The target was a histidine kinase, possibly a single domain of one. Its site was a largely helical surface, with leucines, valines and small residues bordered by charged side chains.

Target sequence: MASPSLVPEGPAIDFNHLERMTLGERGIEQEVLALFRTQLVDLLGRLEKLPREGMSLAHTLKGSARGVGAFAVGDAADQLERNLRAGVTVDADVATLRERVSDALQAIDERLRAR

The starting binder, a 65-residue minibinder that met the site with two helices: MDKEKEKKLIKILDELDEFFDDVTEIVEKPEKADDDEEKKELKKEVRKAWRKYLKLWAKLLKLLQ

In silico complex, binder last:
Amino acid sequence: MASPSLVPEGPAIDFNHLERMTLGERGIEQEVLALFRTQLVDLLGRLEKLPREGMSLAHTLKGSARGVGAFAVGDAADQLERNLRAGVTVDADVATLRERVSDALQAIDERLRAR
Amino acid sequence: MDKEKEKKLIKILDELDEFFDDVTEIVEKPEKADDDEEKKELKKEVRKAWRKYLKLWAKLLKLLQ
Repeated sequence: MASPSLVPEGPAIDFNHLERMTLGERGIEQEVLALFRTQLVDLLGRLEKLPREGMSLAHTLKGSARGVGAFAVGDAADQLERNLRAGVTVDADVATLRERVSDALQAIDERLRAR
Repeated sequence: MDKEKEKKLIKILDELDEFFDDVTEIVEKPEKADDDEEKKELKKEVRKAWRKYLKLWAKLLKLLQ
């Protein structure tokens, strides 16, 4: 049985955006993706523990994600940052961020293997 | 995380924010440039900027260990 067709909102990483942000420099693109992969793993792991510096970490993940074209991660990080600032419960925001990070990690791994 | 590490973290995060603004400004220049030599110089500028970013991120990860 074939899996049901899912049509998610936008790609996990907009690689056209990343190409623009690196002016088509393939080696720099690969270094940026490898670094972003590390950032995703480290920052998500820390944010899941809801540390005192959580707003700052979410802010940085938002900026990094938007800079490389991972806009779904950026949006989830933005929502998490806003709700942390408001002092409200963020369990759902962390869960959303985990999902978006998982999608981005898969896209990064596929991109780095193909190149 | 103690207060000294928190101050260093905030400073690094501010530098990272400024970097993304700087890179965006650099990459927007090629949309207005028709000169191949100008585009080549912008690519060098972008490469240099991203390598600075990688070094700054390495500092951040070391701080967060």

Every structure and binding outcome here was predicted, and none was measured. Each candidate was built on, and compared with, the baseline, meaning the best design up to that point.

The first candidate was W57H, in the binder's second helix, where tryptophan touched target L35, Q39, L43 and T60. After the swap, the binder was predicted to bind as before, and the baseline stayed. Histidine kept only Q39, suggesting that the large ring was dispensable.

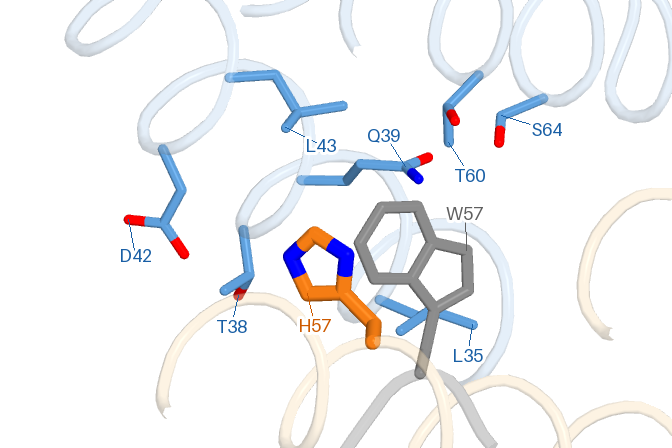
W57H beside target L35, Q39, D42, L43 and T60, with the old side chain gray, the new one orange and target residues blue. Only one of the repeated predictions is pictured each time, with dashes for its possible hydrogen bonds; only those that persist from model to model count as bonds in the text.

I10K+F20L changed the first helix, where I10 grazed target S56 and F20 lay over G63, S64 and G67. The computed effect on binding was null. Lysine found no lasting partner, leucine kept only G63, and binder R47 lost its salt bridge to target E25. Apparently these contacts could be spared.

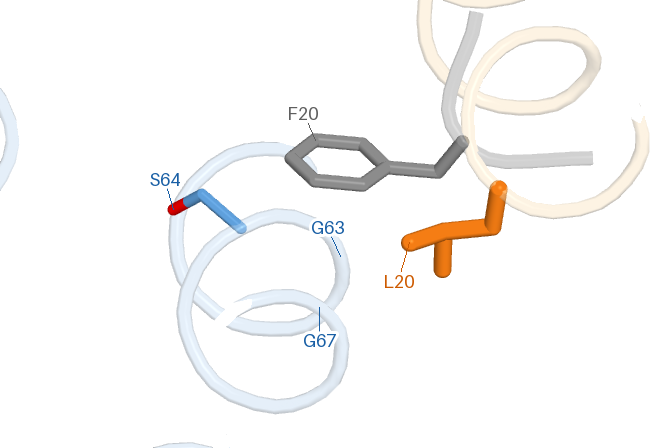
F20L beside target G63, S64 and G67.

M1L altered the binder's first residue, which rested against target E53. The modelled grip neither tightened nor loosened. Leucine only brushed R52 and E53, and this chain end probably contributed little either way.

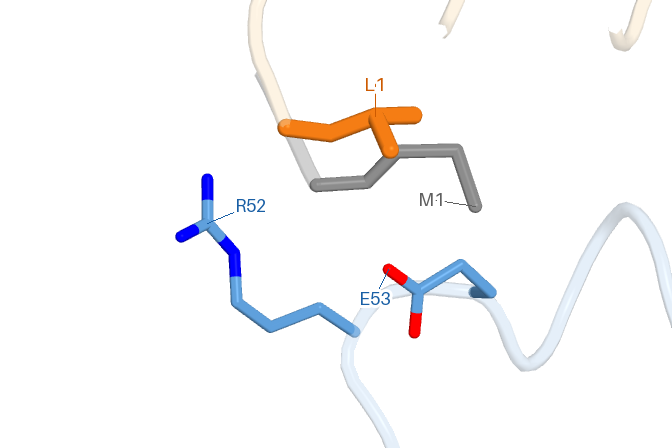
M1L near target R52 and E53, with the old binder laid onto the new pose.

L54G+L61I replaced second-helix leucines that touched target L35 and D42, respectively. With both swaps, the predicted complex strengthened, and this became the baseline. Glycine hardly reached L35, while isoleucine stayed against D42. The contacts did not explain the gain, and neither swap was tested alone.

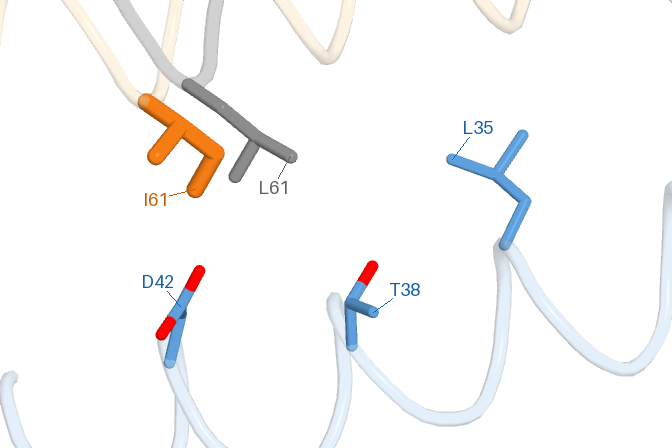
L61I with target L35, T38 and D42.

In L16M+W57H, the outgoing leucine touched target T60, and the tryptophan L35, Q39 and L43. The prediction was a probable improvement, and both swaps were kept. Methionine stayed on T60, while histidine met Q39 and L43 and hydrogen-bonded to D42. Binder L64 also gained target E53 and L57, though some contacts elsewhere lapsed. A polar ring plausibly suited the acidic D42, but W57H alone had been neutral on the earlier baseline, so it could not take sole credit.

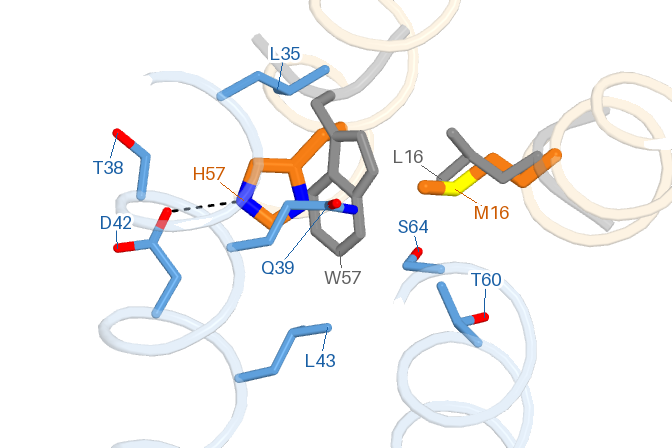
W57H and L16M with target L35, Q39, D42, L43, T60 and S64.

L64E came near the binder's end, where leucine lay against target R46, E53 and L57 and made a backbone hydrogen bond to R46. After this swap, the binder was expected to bind more loosely. Glutamate retained only L57. It probably covered this patch less well, and its charge may have been repelled by E53.

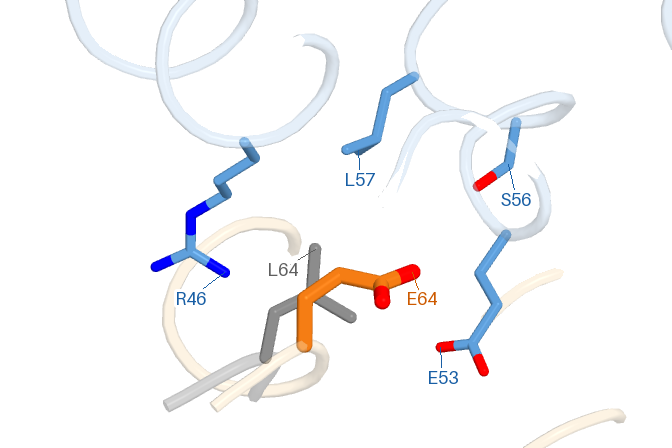
L64E among target R46, E53, S56 and L57.

P30F replaced a first-helix proline that had no consistent contact with the target. The predicted effect was favorable, and it joined the baseline. Phenylalanine settled against target L23, binder V27 reached target R20, and binder E31 formed a salt bridge with that arginine. Covering an exposed leucine with an aromatic ring likely helped, and removing proline may also have let the helix settle differently.

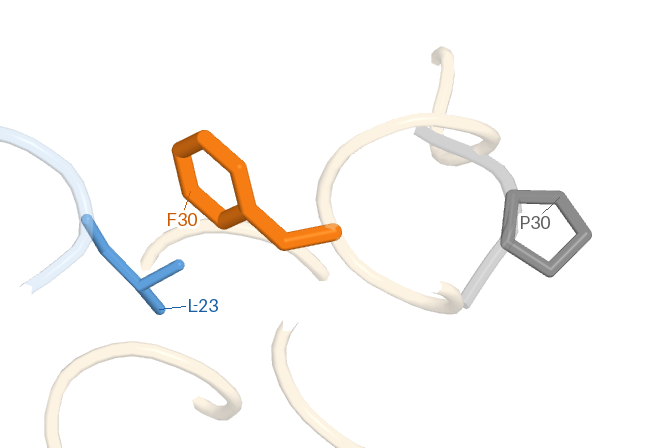
P30F beside target L23, with the old binder laid onto the new pose.

V27Y+F30R changed the valine touching target R20, M21 and L23, along with the phenylalanine on L23. The variant's modelled grip loosened. Tyrosine lost M21, arginine still reached L23, and the bridge from binder E31 to target R20 disappeared. Extra bulk at 27 or charge beside the leucine could have been responsible.

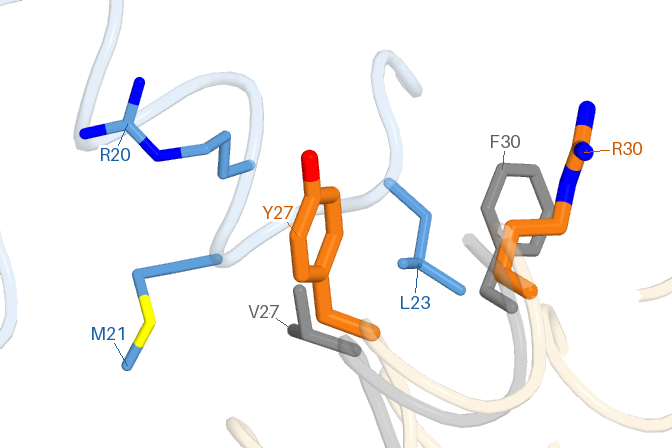
V27Y and F30R with target R20, M21 and L23.

F30D+L42V involved two binder residues at target L23, the phenylalanine lying against it and the leucine just skimming it. Owing to the pair, the computed complex weakened. Both contacts persisted, but aspartate is a poor partner for a hydrocarbon side chain, a plausible cause that could not be separated from L42V.

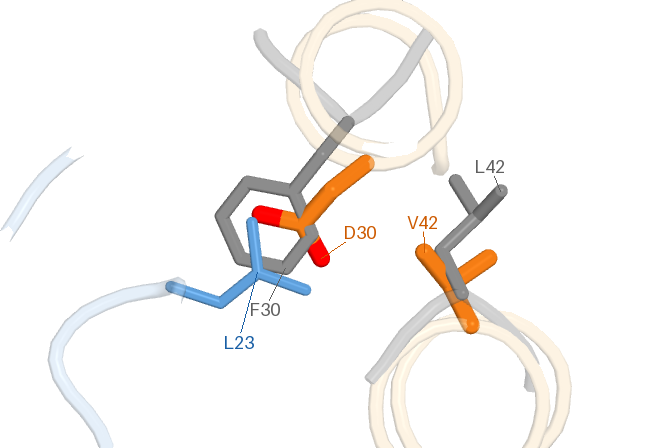
F30D and L42V beside target L23.

I26L+L60T took one residue from each helix. I26 grazed target L23, and L60 lightly met target L43, L57 and T60. The forecast was a probable impairment. Neither replacement held a contact, hinting that even light nonpolar contacts mattered, or that these residues supported the binder's own fold.

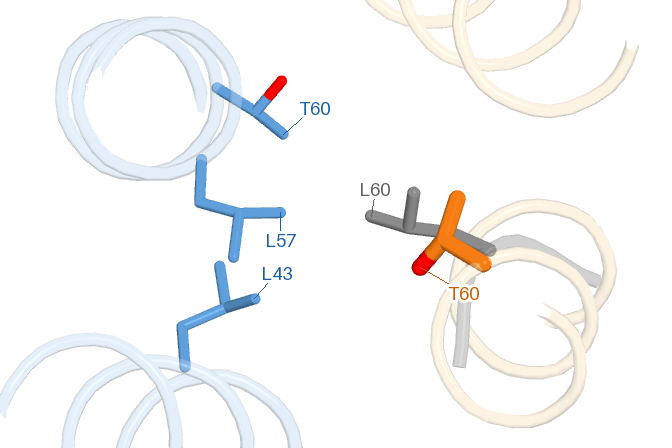
L60T with target L43, L57 and T60.

L60K changed that same leucine, at the edge of target L43, L57 and T60, by itself. Afterward, the binder was predicted to bind far more loosely. Lysine only brushed Q39 and T60, and binder H57 lost target L43. The likely problem was a charge in a nonpolar pocket, where shedding water is costly.

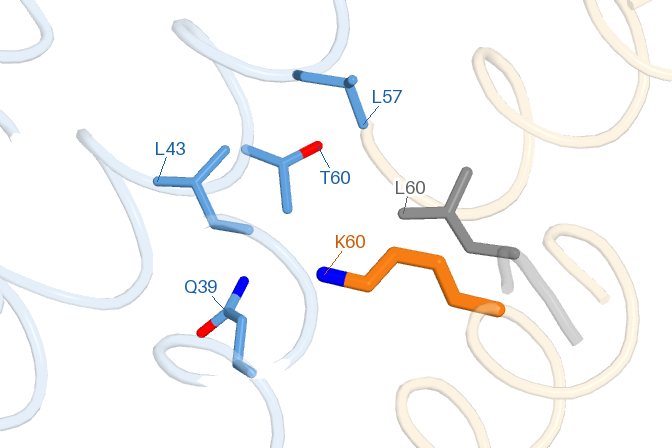
L60K with target Q39, L43, L57 and T60.

Y53K+L64I replaced a second-helix tyrosine hydrogen-bonded to target S64 and the leucine against R46, E53 and L57. The expected effect was null, so the baseline stood. Lysine preserved the S64 bond and touched L35, while isoleucine kept all three neighbors, though not the backbone bond. Each probably retained the chemistry its position needed.

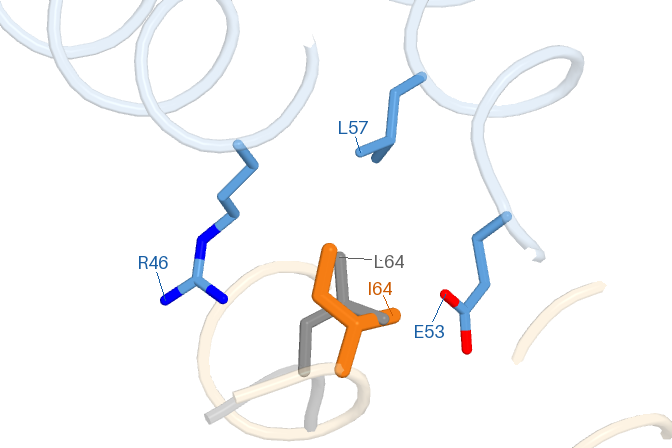
L64I among target R46, E53 and L57.

F20L+Y53H changed the phenylalanine over target G63, S64 and G67 and the tyrosine bonded to S64. The predicted grip tightened, making this the baseline. Histidine hydrogen-bonded to both Q39 and S64, while leucine only skimmed M21, G63 and G67. Binder F19 now reached G63 and S64, and binder W50 reached G67. The added bond and the repacking may both have helped, although F20L had brought no gain alongside I10K.

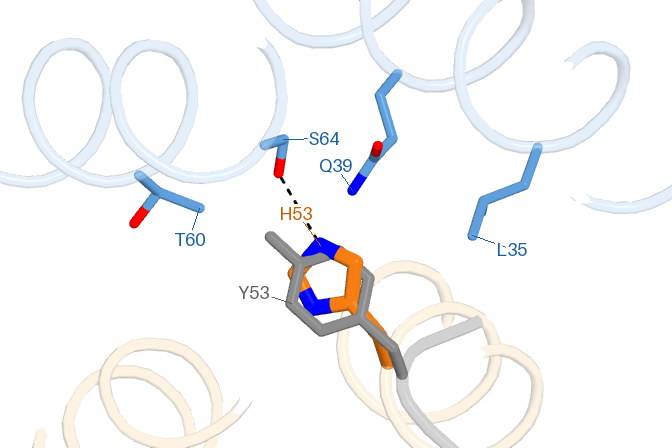
Y53H with target L35, Q39, T60 and S64.

In F30I+R51E, the phenylalanine had covered target L23, and the second-helix arginine had formed a salt bridge with target E31. With these swaps, the modelled complex weakened. Isoleucine still touched L23, but glutamate had no partner, and binder F19 and V27 lost contacts. Facing an acid with another acid was a likely cost, as perhaps was losing the ring.

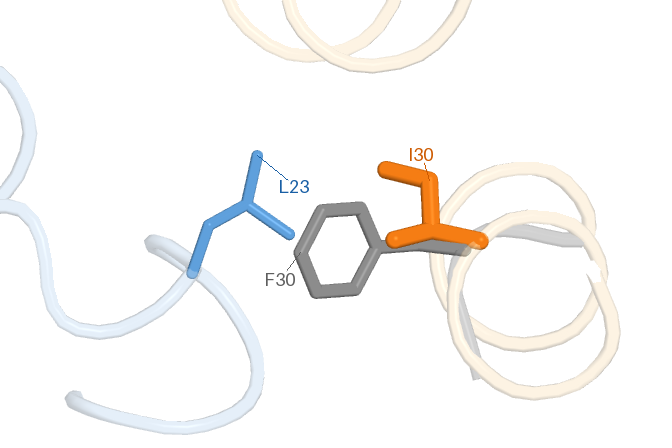
F30I beside target L23.

V27A+R47L replaced the valine on target R20, M21 and L23 and an arginine that touched target I28 and bridged to target E31. The prediction was a probable wash. Alanine kept only M21, and leucine only I28. Binder R51 was still available to pair with the glutamate, which may have made R47's charge expendable.

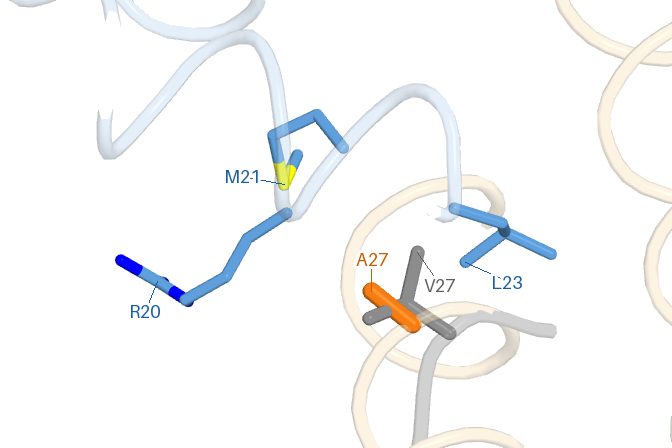
V27A with target R20, M21 and L23.

F19L+K43Y changed the ring on target G63 and S64 and a second-helix lysine that touched L23 and formed a salt bridge with E25. After both, the binder was expected to bind as before. L19 lost contact, while Y43 touched L23 and E25 without the bridge. Binder L20 settled onto G63, possibly compensating.

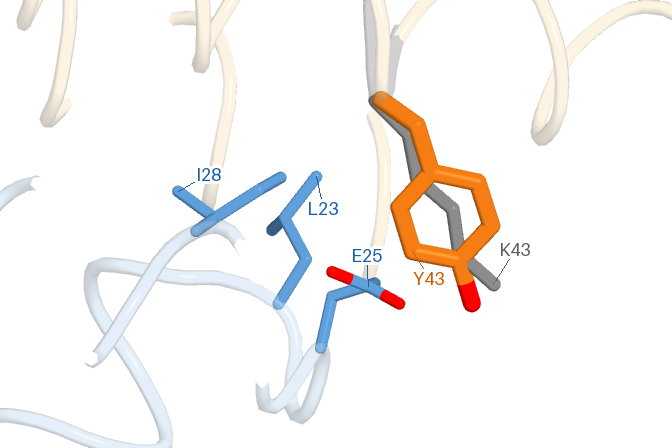
K43Y with target L23, E25 and I28.

E28D+R47L paired a first-helix glutamate that grazed target R20 with the arginine at target I28 and E31. The computed effect was null. Aspartate formed a salt bridge with R20, while leucine kept I28 and gave up the bridge to E31. The changes may have cancelled, or both bridges may have mattered little.

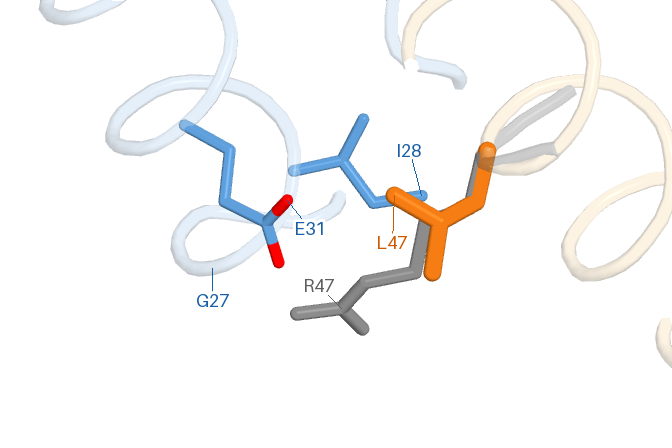
R47L with target G27, I28 and E31.

D14N+E31D altered a first-helix aspartate with no regular target partner and the binder glutamate bridged to target R20. The predicted grip neither tightened nor loosened. Neither new residue held a contact. The shorter acid presumably fell short of R20, suggesting that this bridge was not essential.

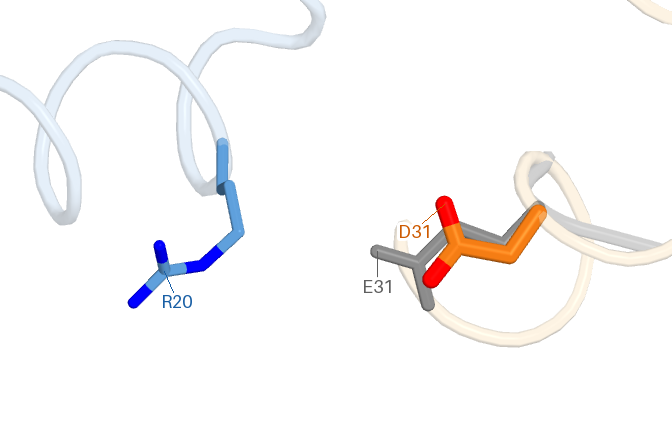
E31D near target R20.

The best design overall was the baseline established by F20L+Y53H, which also carried L54G+L61I, L16M+W57H and P30F. It was predicted to bind far better than the start, with a confidently modelled interface.

Final sequence: MDKEKEKKLIKILDEMDEFLDDVTEIVEKFEKADDDEEKKELKKEVRKAWRKHGKLHAKLIKLLQ

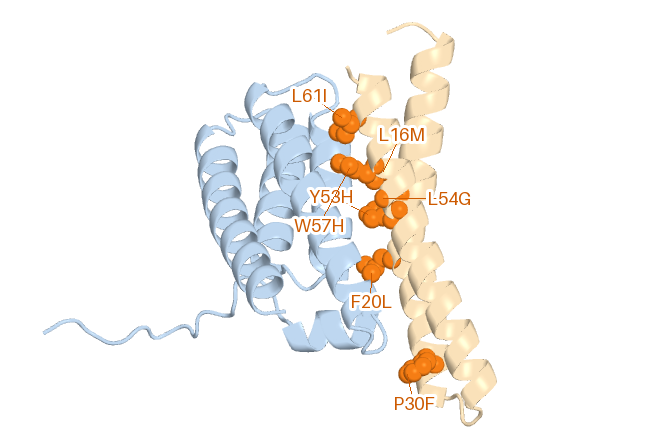
The whole final complex, with the target pale blue, the binder pale orange and side chains that differ from the start as orange spheres.

Taken together, the predictions favored nonpolar cover for the target's leucines. That meant phenylalanine at binder position 30 against target L23, leucine at 60 near target L43 and L57, and leucine or isoleucine at 64 against target R46, E53 and L57. Between these patches, they favored histidines at binder 53 and 57, hydrogen-bonding to target Q39, S64 and D42, although both were adopted with companion swaps. Binder W50, never varied, bonded to the backbone of target M21 and lay against V32, G67 and V68. A small side chain at binder 27 and arginine at 51, facing target E31, also appeared worth keeping.

The clearest things to avoid, by these predictions, were lysine at binder 60 and glutamate at 64. Paired swaps also cautioned against charge at 30, bulk at 27, threonine at 60 and an acid at 51. The salt bridges from binder 31, 43 and 47 could each be given up with little predicted change.